The surface we're looking at belongs to a bacterial ABM domain-containing protein. Our binder, a nanobody, covers one face of a helix, where nonpolar side chains sit beside glutamates, and the proline-bearing loop that follows.

Here is the target: MFARFYKFYITSEYFDDLLKFFDEKAKPLIESVDGHLGIHSVRTSETECIMVSFYTNKDAAEAASEKAAVIFVEMGKWMSAPPEVMGEGEVLRSLNLGH

And here is the starting nanobody: QVQLVESGGGLVQAGGSLRLSCAASGRTFSIVSVGWFRQAQGKEREFVATIILIGDNTYYTNSVKGRFTISRDDATNTVYLQMNSLKPEDTAIYYCAAKVDIRKGLFISLNADNYWGQGTQVTVSS

Predicted starting complex, target first:
């Protein structure tokens, strides 16, 4: 399993618009990507969000980049700075505590 | 492979303008983003501006917003940085960078595997 971490810089008044875009447009596109295992998005401040994407392997993450680029271009109208790739790599452990 | 050549640097008085060019050659159709970075003497290279070529998204560091404009000419595979209202603190070597192959990501960063030009000197005198 392979993961990629993004940091997004969001203009605070547009945060709800970004979430609506995700639910209506981005989510169906992500669901169509072979080898995509899901995402978690975390609001870390009024203007920042960290997102982690999971893939079956590195090749699946690279193959997903074209569809991800479409999403990131659309997101540009709600962002105040370019997104950062904070890191990426092999998932070493995955522990789910089912609580 | 991609090669980048910067031009348009020089000496200018404060308040003046310069237009930098970044001419790309080689496999230019695979370029997904182009950015400008700068390095002042004794300082680390820092982000200035970027353009995402598969859309119209542009981003600027805060100190240049409203003064600098990044643009592109697809016919000549050239990206421009129009620098207006120049200040002495804009003095630096300006570098062009390109992110190639959308599978390797869309965004340029200092620690990423980018293609770099050789740089062009911009000197702003008071």
């Amino acid at each position: 399993m392979f993961a990629r971490f993004y940091k997004f810089y969001i203009t605070s008044e547009y945060f709800d618009d970004l979430l609506k875009f995700f639910d209506e447009k981005a989510k169906p596109l992500i669901e169509s990507v072979d080898g995509h295992l899901g995402i978690h998005s975390v609001r870390t401040s009024e203007t920042e969000c960290i997102m982690v994407s999971f893939y079956t392997n590195k090749d699946a993450a690279e193959a997903a980049s074209e569809k991800a680029a479409v999403i990131f271009v659309e997101m540009g109208k709600w962002m105040s700075a370019p997104p950062e790739v904070m890191g990426e790599g092999e998932v070493l452990r995955s522990l789910n505590l089912g609580h | 492979q991609v090669q980048l050549v910067e031009s348009g640097g020089g000496l200018v008085q404060a308040g003046g303008s310069l237009r930098l060019s970044c001419a790309a050659s080689g496999r230019t159709f695979s370029i997904v983003s182009v950015g400008w970075f700068r390095q002042a003497q004794g300082k680390e290279r820092e982000f200035v501006a970027t353009i995402i070529l598969i859309g119209d998204n542009t981003y600027y560091t805060n100190s240049v917003k409203g003064r600098f404009t990044i643009s592109r000419d697809d016919a000549t595979n050239t990206v421009y940085l129009q620098m207006n209202s120049l200040k002495p603190e804009d003095t630096a070597i300006y570098y062009c960078a390109a992110k190639v192959d959308i599978r390797k990501g869309l965004f340029i960063s200092l620690n990423a595997d980018n293609y770099w030009g050789q740089g062009t000197q911009v000197t702003v005198s008071s």

Every structure and every effect on binding you'll meet is computed by a model, and none is measured. Numbering runs sequentially along each chain, and substitutions are always in the binder.

## Design 1: Ile54Pro and Arg103Ser

Ile54, in CDR2, rests on the target's Ala69 and Val73. Arg103, in CDR3, lies against target Glu62 and makes a backbone hydrogen bond to Ser65. For predicted binding, the pair is detrimental. The model can't place this variant reliably, but losing helix contacts from two loops at once is a plausible cause.

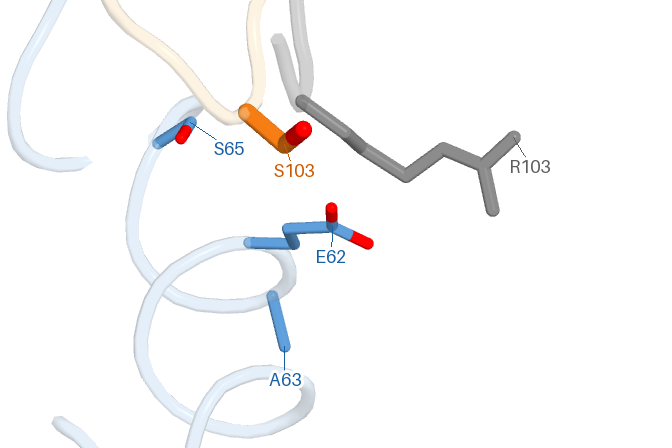
Arg103Ser is laid onto the earlier pose, with the old side chain gray, the new one orange, and target Glu62, Ala63 and Ser65 blue. Each close-up shows one of several predicted models, with close polar atoms joined by dashes; the description keeps to bonds found in a majority of the models.

## Design 2: Tyr59Arg and Phe107Val

Tyr59, in CDR2, covers the target's Ala81 and Pro82, while Phe107, in CDR3, meets its Phe72 and Pro83. Owing to these substitutions, the modelled complex weakens. No dependable pose emerges, though a charge may suit that nonpolar loop poorly.

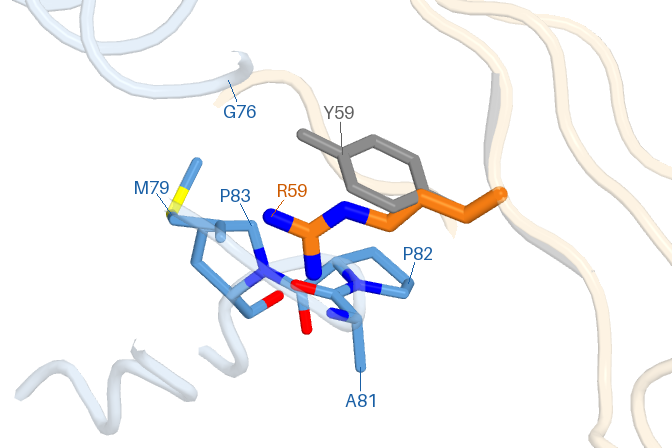
Tyr59Arg is overlaid on the earlier pose near target Ala81 and Pro82.

## Design 3: Ile54Tyr and Tyr59Asp

Within CDR2, Ile54 touches the target's helix and Tyr59 its loop. Replacing them this way weakens predicted binding. The new contacts are uncertain; tyrosine might crowd the helix, and aspartate would be costly to bury against a proline.

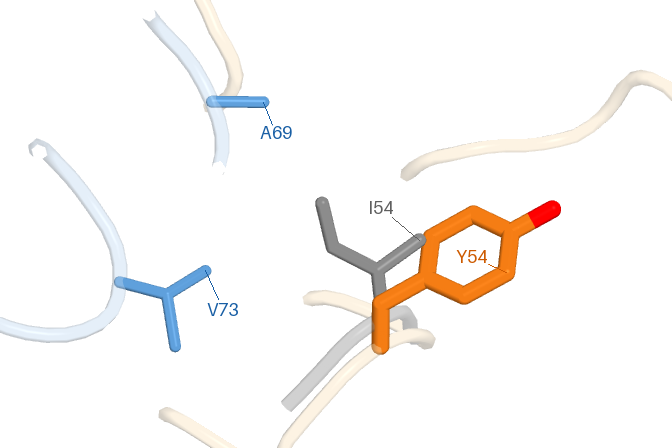
Ile54Tyr is overlaid on the earlier pose beside target Ala69 and Val73.

## Design 4: Thr50Ile and Tyr59Arg

Thr50 and Tyr59, both in CDR2, share the target's Pro82. Per the model, binding moves downward relative to the running best, with no settled pose. Arginine at 59 has now appeared in two weaker designs, which makes it a suspect, though never tested alone.

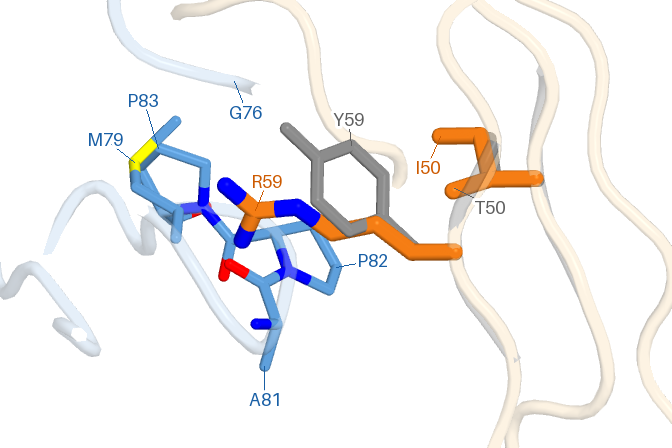
Tyr59Arg and Thr50Ile are overlaid on the earlier pose around target Ala81, Pro82 and Pro83.

## Design 5: Leu106Gly and Phe107Arg

In CDR3, Leu106 leans on target Ala69, and Phe107 on target Phe72 and Pro83. These substitutions are predicted to make the nanobody bind worse. Without a trustworthy pose, we can only infer that trading two hydrophobic neighbours for flexibility and charge is unfavorable here.

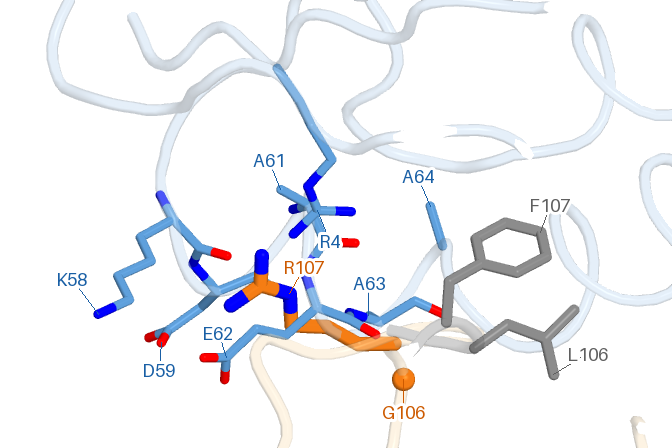
Phe107Arg and Leu106Gly are overlaid on the earlier pose, with target residues including Arg4, Ala61 and Glu62.

## Design 6: Asn57Leu and Phe107Leu

Asn57, in CDR2, touches target Val73 and hydrogen bonds to its backbone; Phe107 bridges the target's helix and loop. Following these substitutions, the modelled complex is less stable. Its geometry is unclear, but leucine's side chain cannot supply that hydrogen bond, which may contribute.

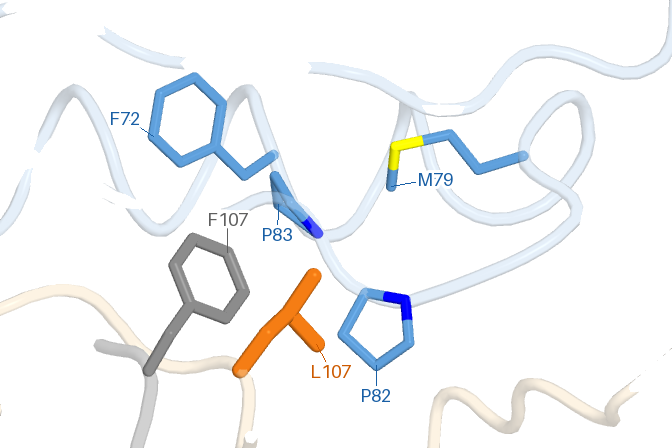
Phe107Leu appears with target Phe72, Met79, Pro82 and Pro83.

## Design 7: Tyr59Val and Ile102Ser

Tyr59 sits on target Ala81 and Pro82, and Ile102, in CDR3, on target Glu66 and Ala69. For computed binding, shrinking both is detrimental. The model offers no firm placement; perhaps valine is too short to reach the target's loop.

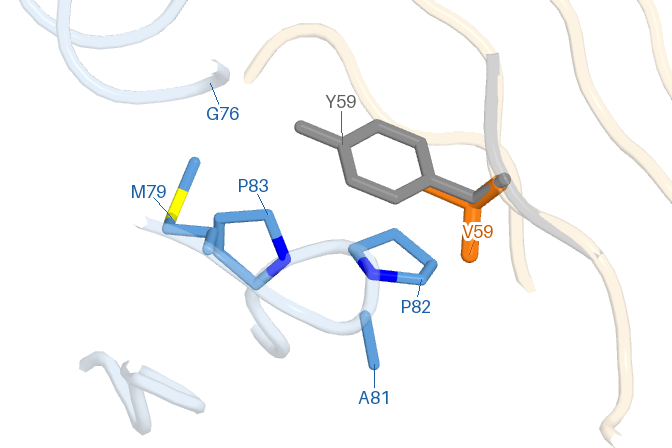
Tyr59Val is overlaid on the earlier pose near target Met79, Ala81 and Pro82.

## Design 8: Ile102Val and Phe107Gly

We're still working from the starting nanobody, with Ile102 against the target's helix and Phe107 against its Phe72 and Pro83. With these substitutions, the predicted complex stays about as strong as before, and we don't carry them forward.

Val102 only grazes the helix, and Leu106 leaves target Ala69. However, Gly107 forms a backbone-to-backbone hydrogen bond with target Pro83, and binder Ile52, Tyr59 and Arg103 gain packing against target Pro82, Ser80 and Ser65, respectively. Those gains may offset the missing ring.

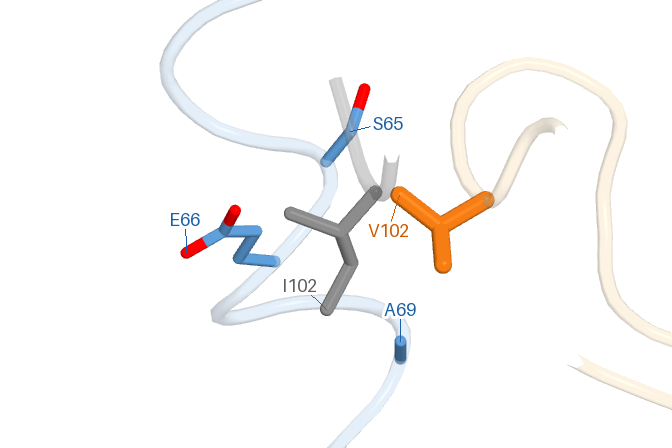
Ile102Val appears with target Ser65, Glu66 and Ala69.

## Design 9: Gly55Lys and Tyr59Ile

Gly55, in CDR2, just brushes target Val73, and Tyr59 covers target Ala81 and Pro82. This pair improves predicted binding and gives us a new running best.

The pose shifts. Ile59 reaches target Gly76 and Met79 as well as Ala81 and Pro82, while Lys55 lightly touches target Glu74. Binder Phe47 gains target Ala81, Ile52 gains target Val73, and Asn62 hydrogen bonds to target Thr11, although binder Thr50, Ile54 and Ile102 lose some packing. Isoleucine may fit more snugly where helix meets loop, but we can't separate its contribution from the lysine's.

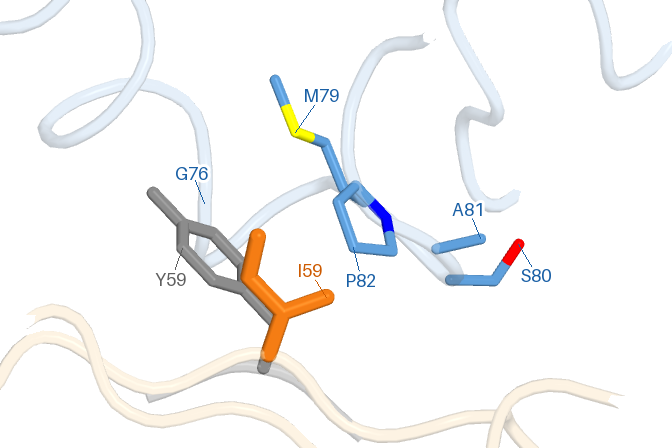
Tyr59Ile is shown with the old binder laid onto the new pose, near target Gly76, Met79, Ala81 and Pro82.

## Design 10: Thr58Met and Ser109Tyr

Thr58, in CDR2, skims target Gly76, and Ser109, in CDR3, sits against target Glu84. Per the model, binding falls far below the running best. No reliable pose remains, possibly because the larger side chains lack room.

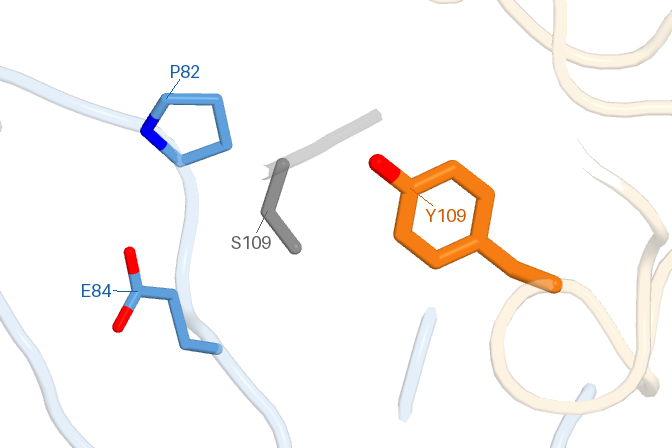
Ser109Tyr is overlaid on the earlier pose beside target Pro82 and Glu84.

## Design 11: Ile59Tyr and Lys104Arg

Ile59 fills the target's helix-loop junction, while Lys104, in CDR3, has no lasting contact. These substitutions are expected to make the nanobody bind far worse. The placement is uncertain, but since the change at 104 is conservative, the return to tyrosine seems the likelier cause.

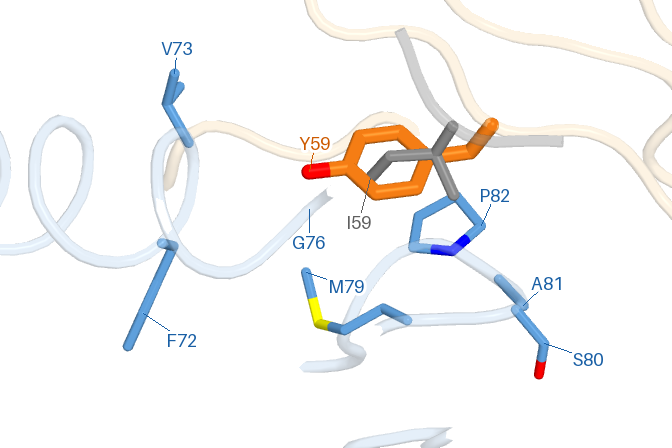
Ile59Tyr appears among target Gly76, Met79, Ser80, Ala81 and Pro82.

## Design 12: Thr50Tyr and Phe107Thr

Thr50 hardly reaches target Pro82, whereas Phe107 presses against target Phe72, Pro82 and Pro83. Following these substitutions, the computed complex is much less stable and has no clear pose. Tyrosine might crowd the target's loop, or the ring's packing may be lost without the compensation we saw with glycine.

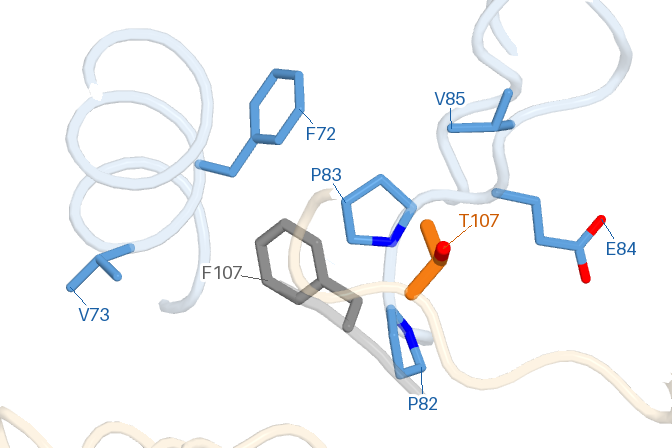
Phe107Thr appears near target Phe72, Pro82 and Pro83.

## Design 13: Ile59Ala and Ile102Leu

Ile59 contacts target Gly76, Met79, Ala81 and Pro82, and Ile102 now rests on target Glu66. For predicted binding, this pair is strongly detrimental. We can't read off new contacts, but alanine probably leaves the junction underfilled.

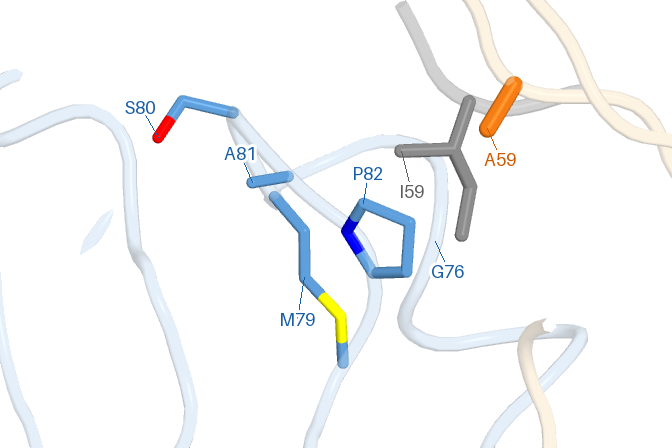
Ile59Ala appears with target Gly76, Met79, Ala81 and Pro82.

## Design 14: Ile102Asn and Gly105Asp

Both positions lie in CDR3, where Ile102 touches target Glu66 and Gly105 has no steady partner. Owing to these substitutions, the modelled complex strengthens greatly, and this becomes the running best.

Asn102 makes no persistent contact, while Asp105 settles against Val85 on a target strand. Binder Lys104 gains packing against target Arg4 and Val85, and Arg103 recovers its backbone hydrogen bond to target Ser65. The pair may reshape CDR3 so that it engages the strands, though neither substitution can take the credit alone.

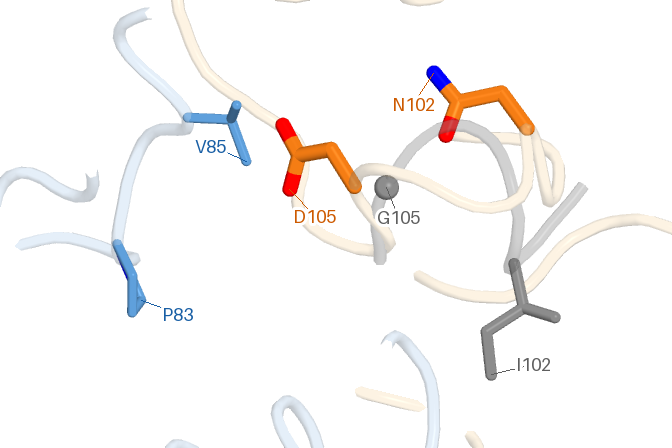
Ile102Asn and Gly105Asp are shown with the old binder laid onto the new pose, alongside target Pro83 and Val85.

## Design 15: Ile54Arg and Lys104Trp

Ile54 now lies on target Val70, and Lys104 along target Arg4, Val85 and Glu88. Replacing them sharply weakens predicted binding.

Arg54 merely grazes target Glu66, and Trp104 lies against target Arg4 and Glu62. Binder Arg103 loses its packing with that glutamate and its bond to target Ser65, and Phe107 loses target Ala69. The bulky tryptophan may displace its neighbour while arginine at 54 gives up a nonpolar contact.

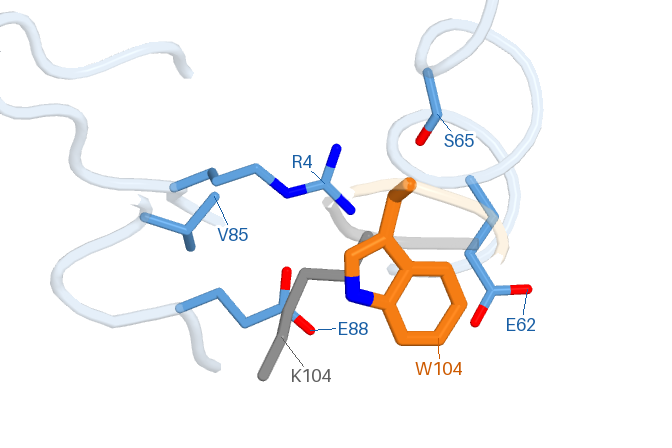
Lys104Trp appears with target Arg4, Glu62, Ser65, Val85 and Glu88.

## Design 16: Ile59Tyr and Phe107Tyr

Ile59 occupies the junction, and Phe107 nestles among target Ala69, Phe72, Val73, Pro82 and Pro83. Per the model, binding moves steeply downward from the running best, leaving no convincing pose. A ring may be too bulky at 59, and a hydroxyl may be hard to bury at 107.

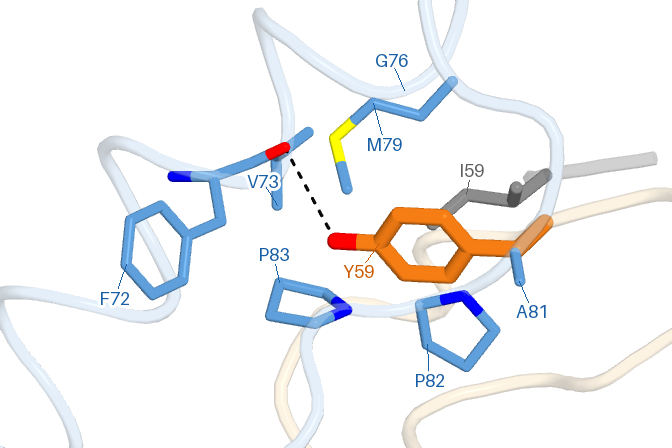
Ile59Tyr appears near target Gly76, Met79, Ala81 and Pro82.

## Design 17: Ile52Leu and Asn111Met

Ile52, in CDR2, contacts target Val73, and Asn111, in CDR3, hydrogen bonds to target Glu84. The prediction is that this pair makes the nanobody bind much worse. The pose is unresolved, but methionine cannot replace that bond, and leucine's different branching may disturb the packing.

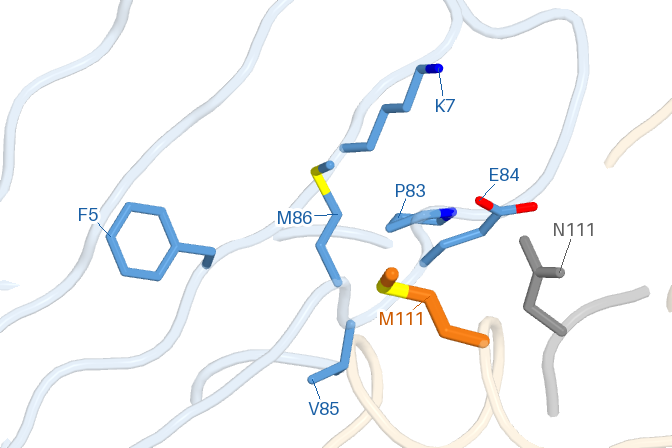
Asn111Met is overlaid on the earlier pose near target Lys7, Glu84 and Val85.

## Design 18: Asp101Arg and Phe107Met

Asp101, in CDR3, has no stable target contact, while Phe107 fills the nonpolar patch between the target's helix and loop. Following these substitutions, the predicted complex is far less stable.

Arg101 forms a salt bridge with target Glu66, and binder Lys65 gains a hydrogen bond to target Thr11. But Met107 keeps only target Phe72 and Pro83, and Lys104 loses target Arg4. The new polar contacts apparently don't make up for the lost packing.

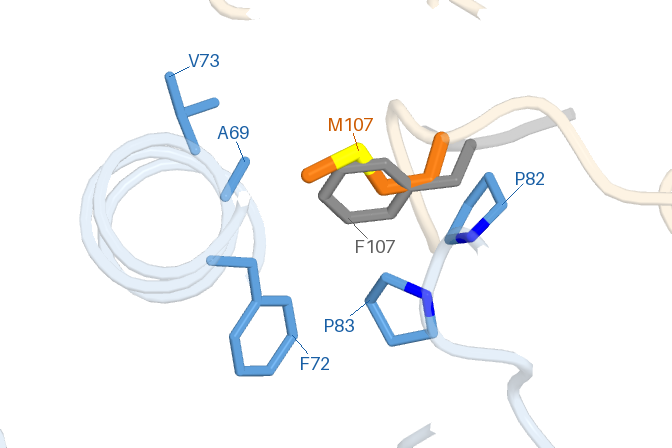
Phe107Met appears with target Ala69, Phe72, Val73, Pro82 and Pro83.

## What the target wants

Our overall best is design 14, carrying Gly55Lys, Tyr59Ile, Ile102Asn and Gly105Asp. It is predicted to bind far better than the start, with moderate confidence in its interface.

Here is its sequence: QVQLVESGGGLVQAGGSLRLSCAASGRTFSIVSVGWFRQAQGKEREFVATIILIKDNTIYTNSVKGRFTISRDDATNTVYLQMNSLKPEDTAIYYCAAKVDNRKDLFISLNADNYWGQGTQVTVSS

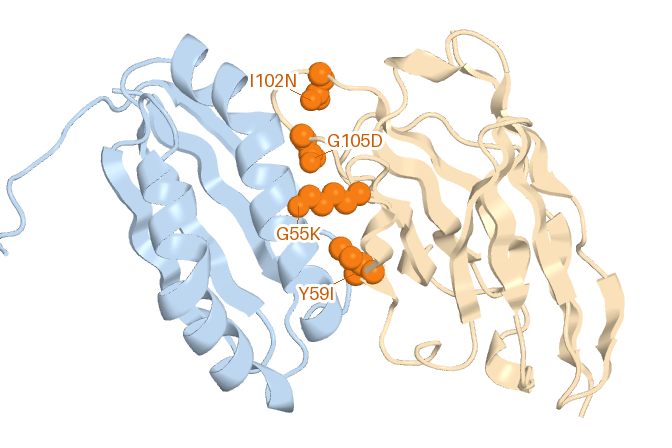
The whole final complex shows the target in pale blue and the binder in pale orange, with side chains that differ from the start as orange spheres.

Because the substitutions come in pairs, lessons about single positions are inferences. The predictions favor a nonpolar centre, with isoleucine at binder position 59 in the helix-loop junction and phenylalanine at 107 between the target's helix and prolines. Binder Phe47, Ile52, Ile54 and Leu106 extend that cover, and Asn57 rests on target Val73.

Around the centre, they favor polar side chains. Binder Lys55 and Arg103 form salt bridges with target Glu74 and Glu62, respectively, and Lys104 and Asp105 lie against the strands. A small Ser109 and a hydrogen-bonding Asn111 meet target Glu84, while framework Asn62 and Lys65 bond to target Thr11 and the Met79 backbone. Position 102 needn't touch the target at all.

The predictions argue against charged, smaller or aromatic side chains at 59, and against added bulk at 50, 104 or 109. They also favor keeping Phe107: only the design with glycine there, and its new backbone bond, holds level, and an added salt bridge elsewhere does not rescue the design with methionine.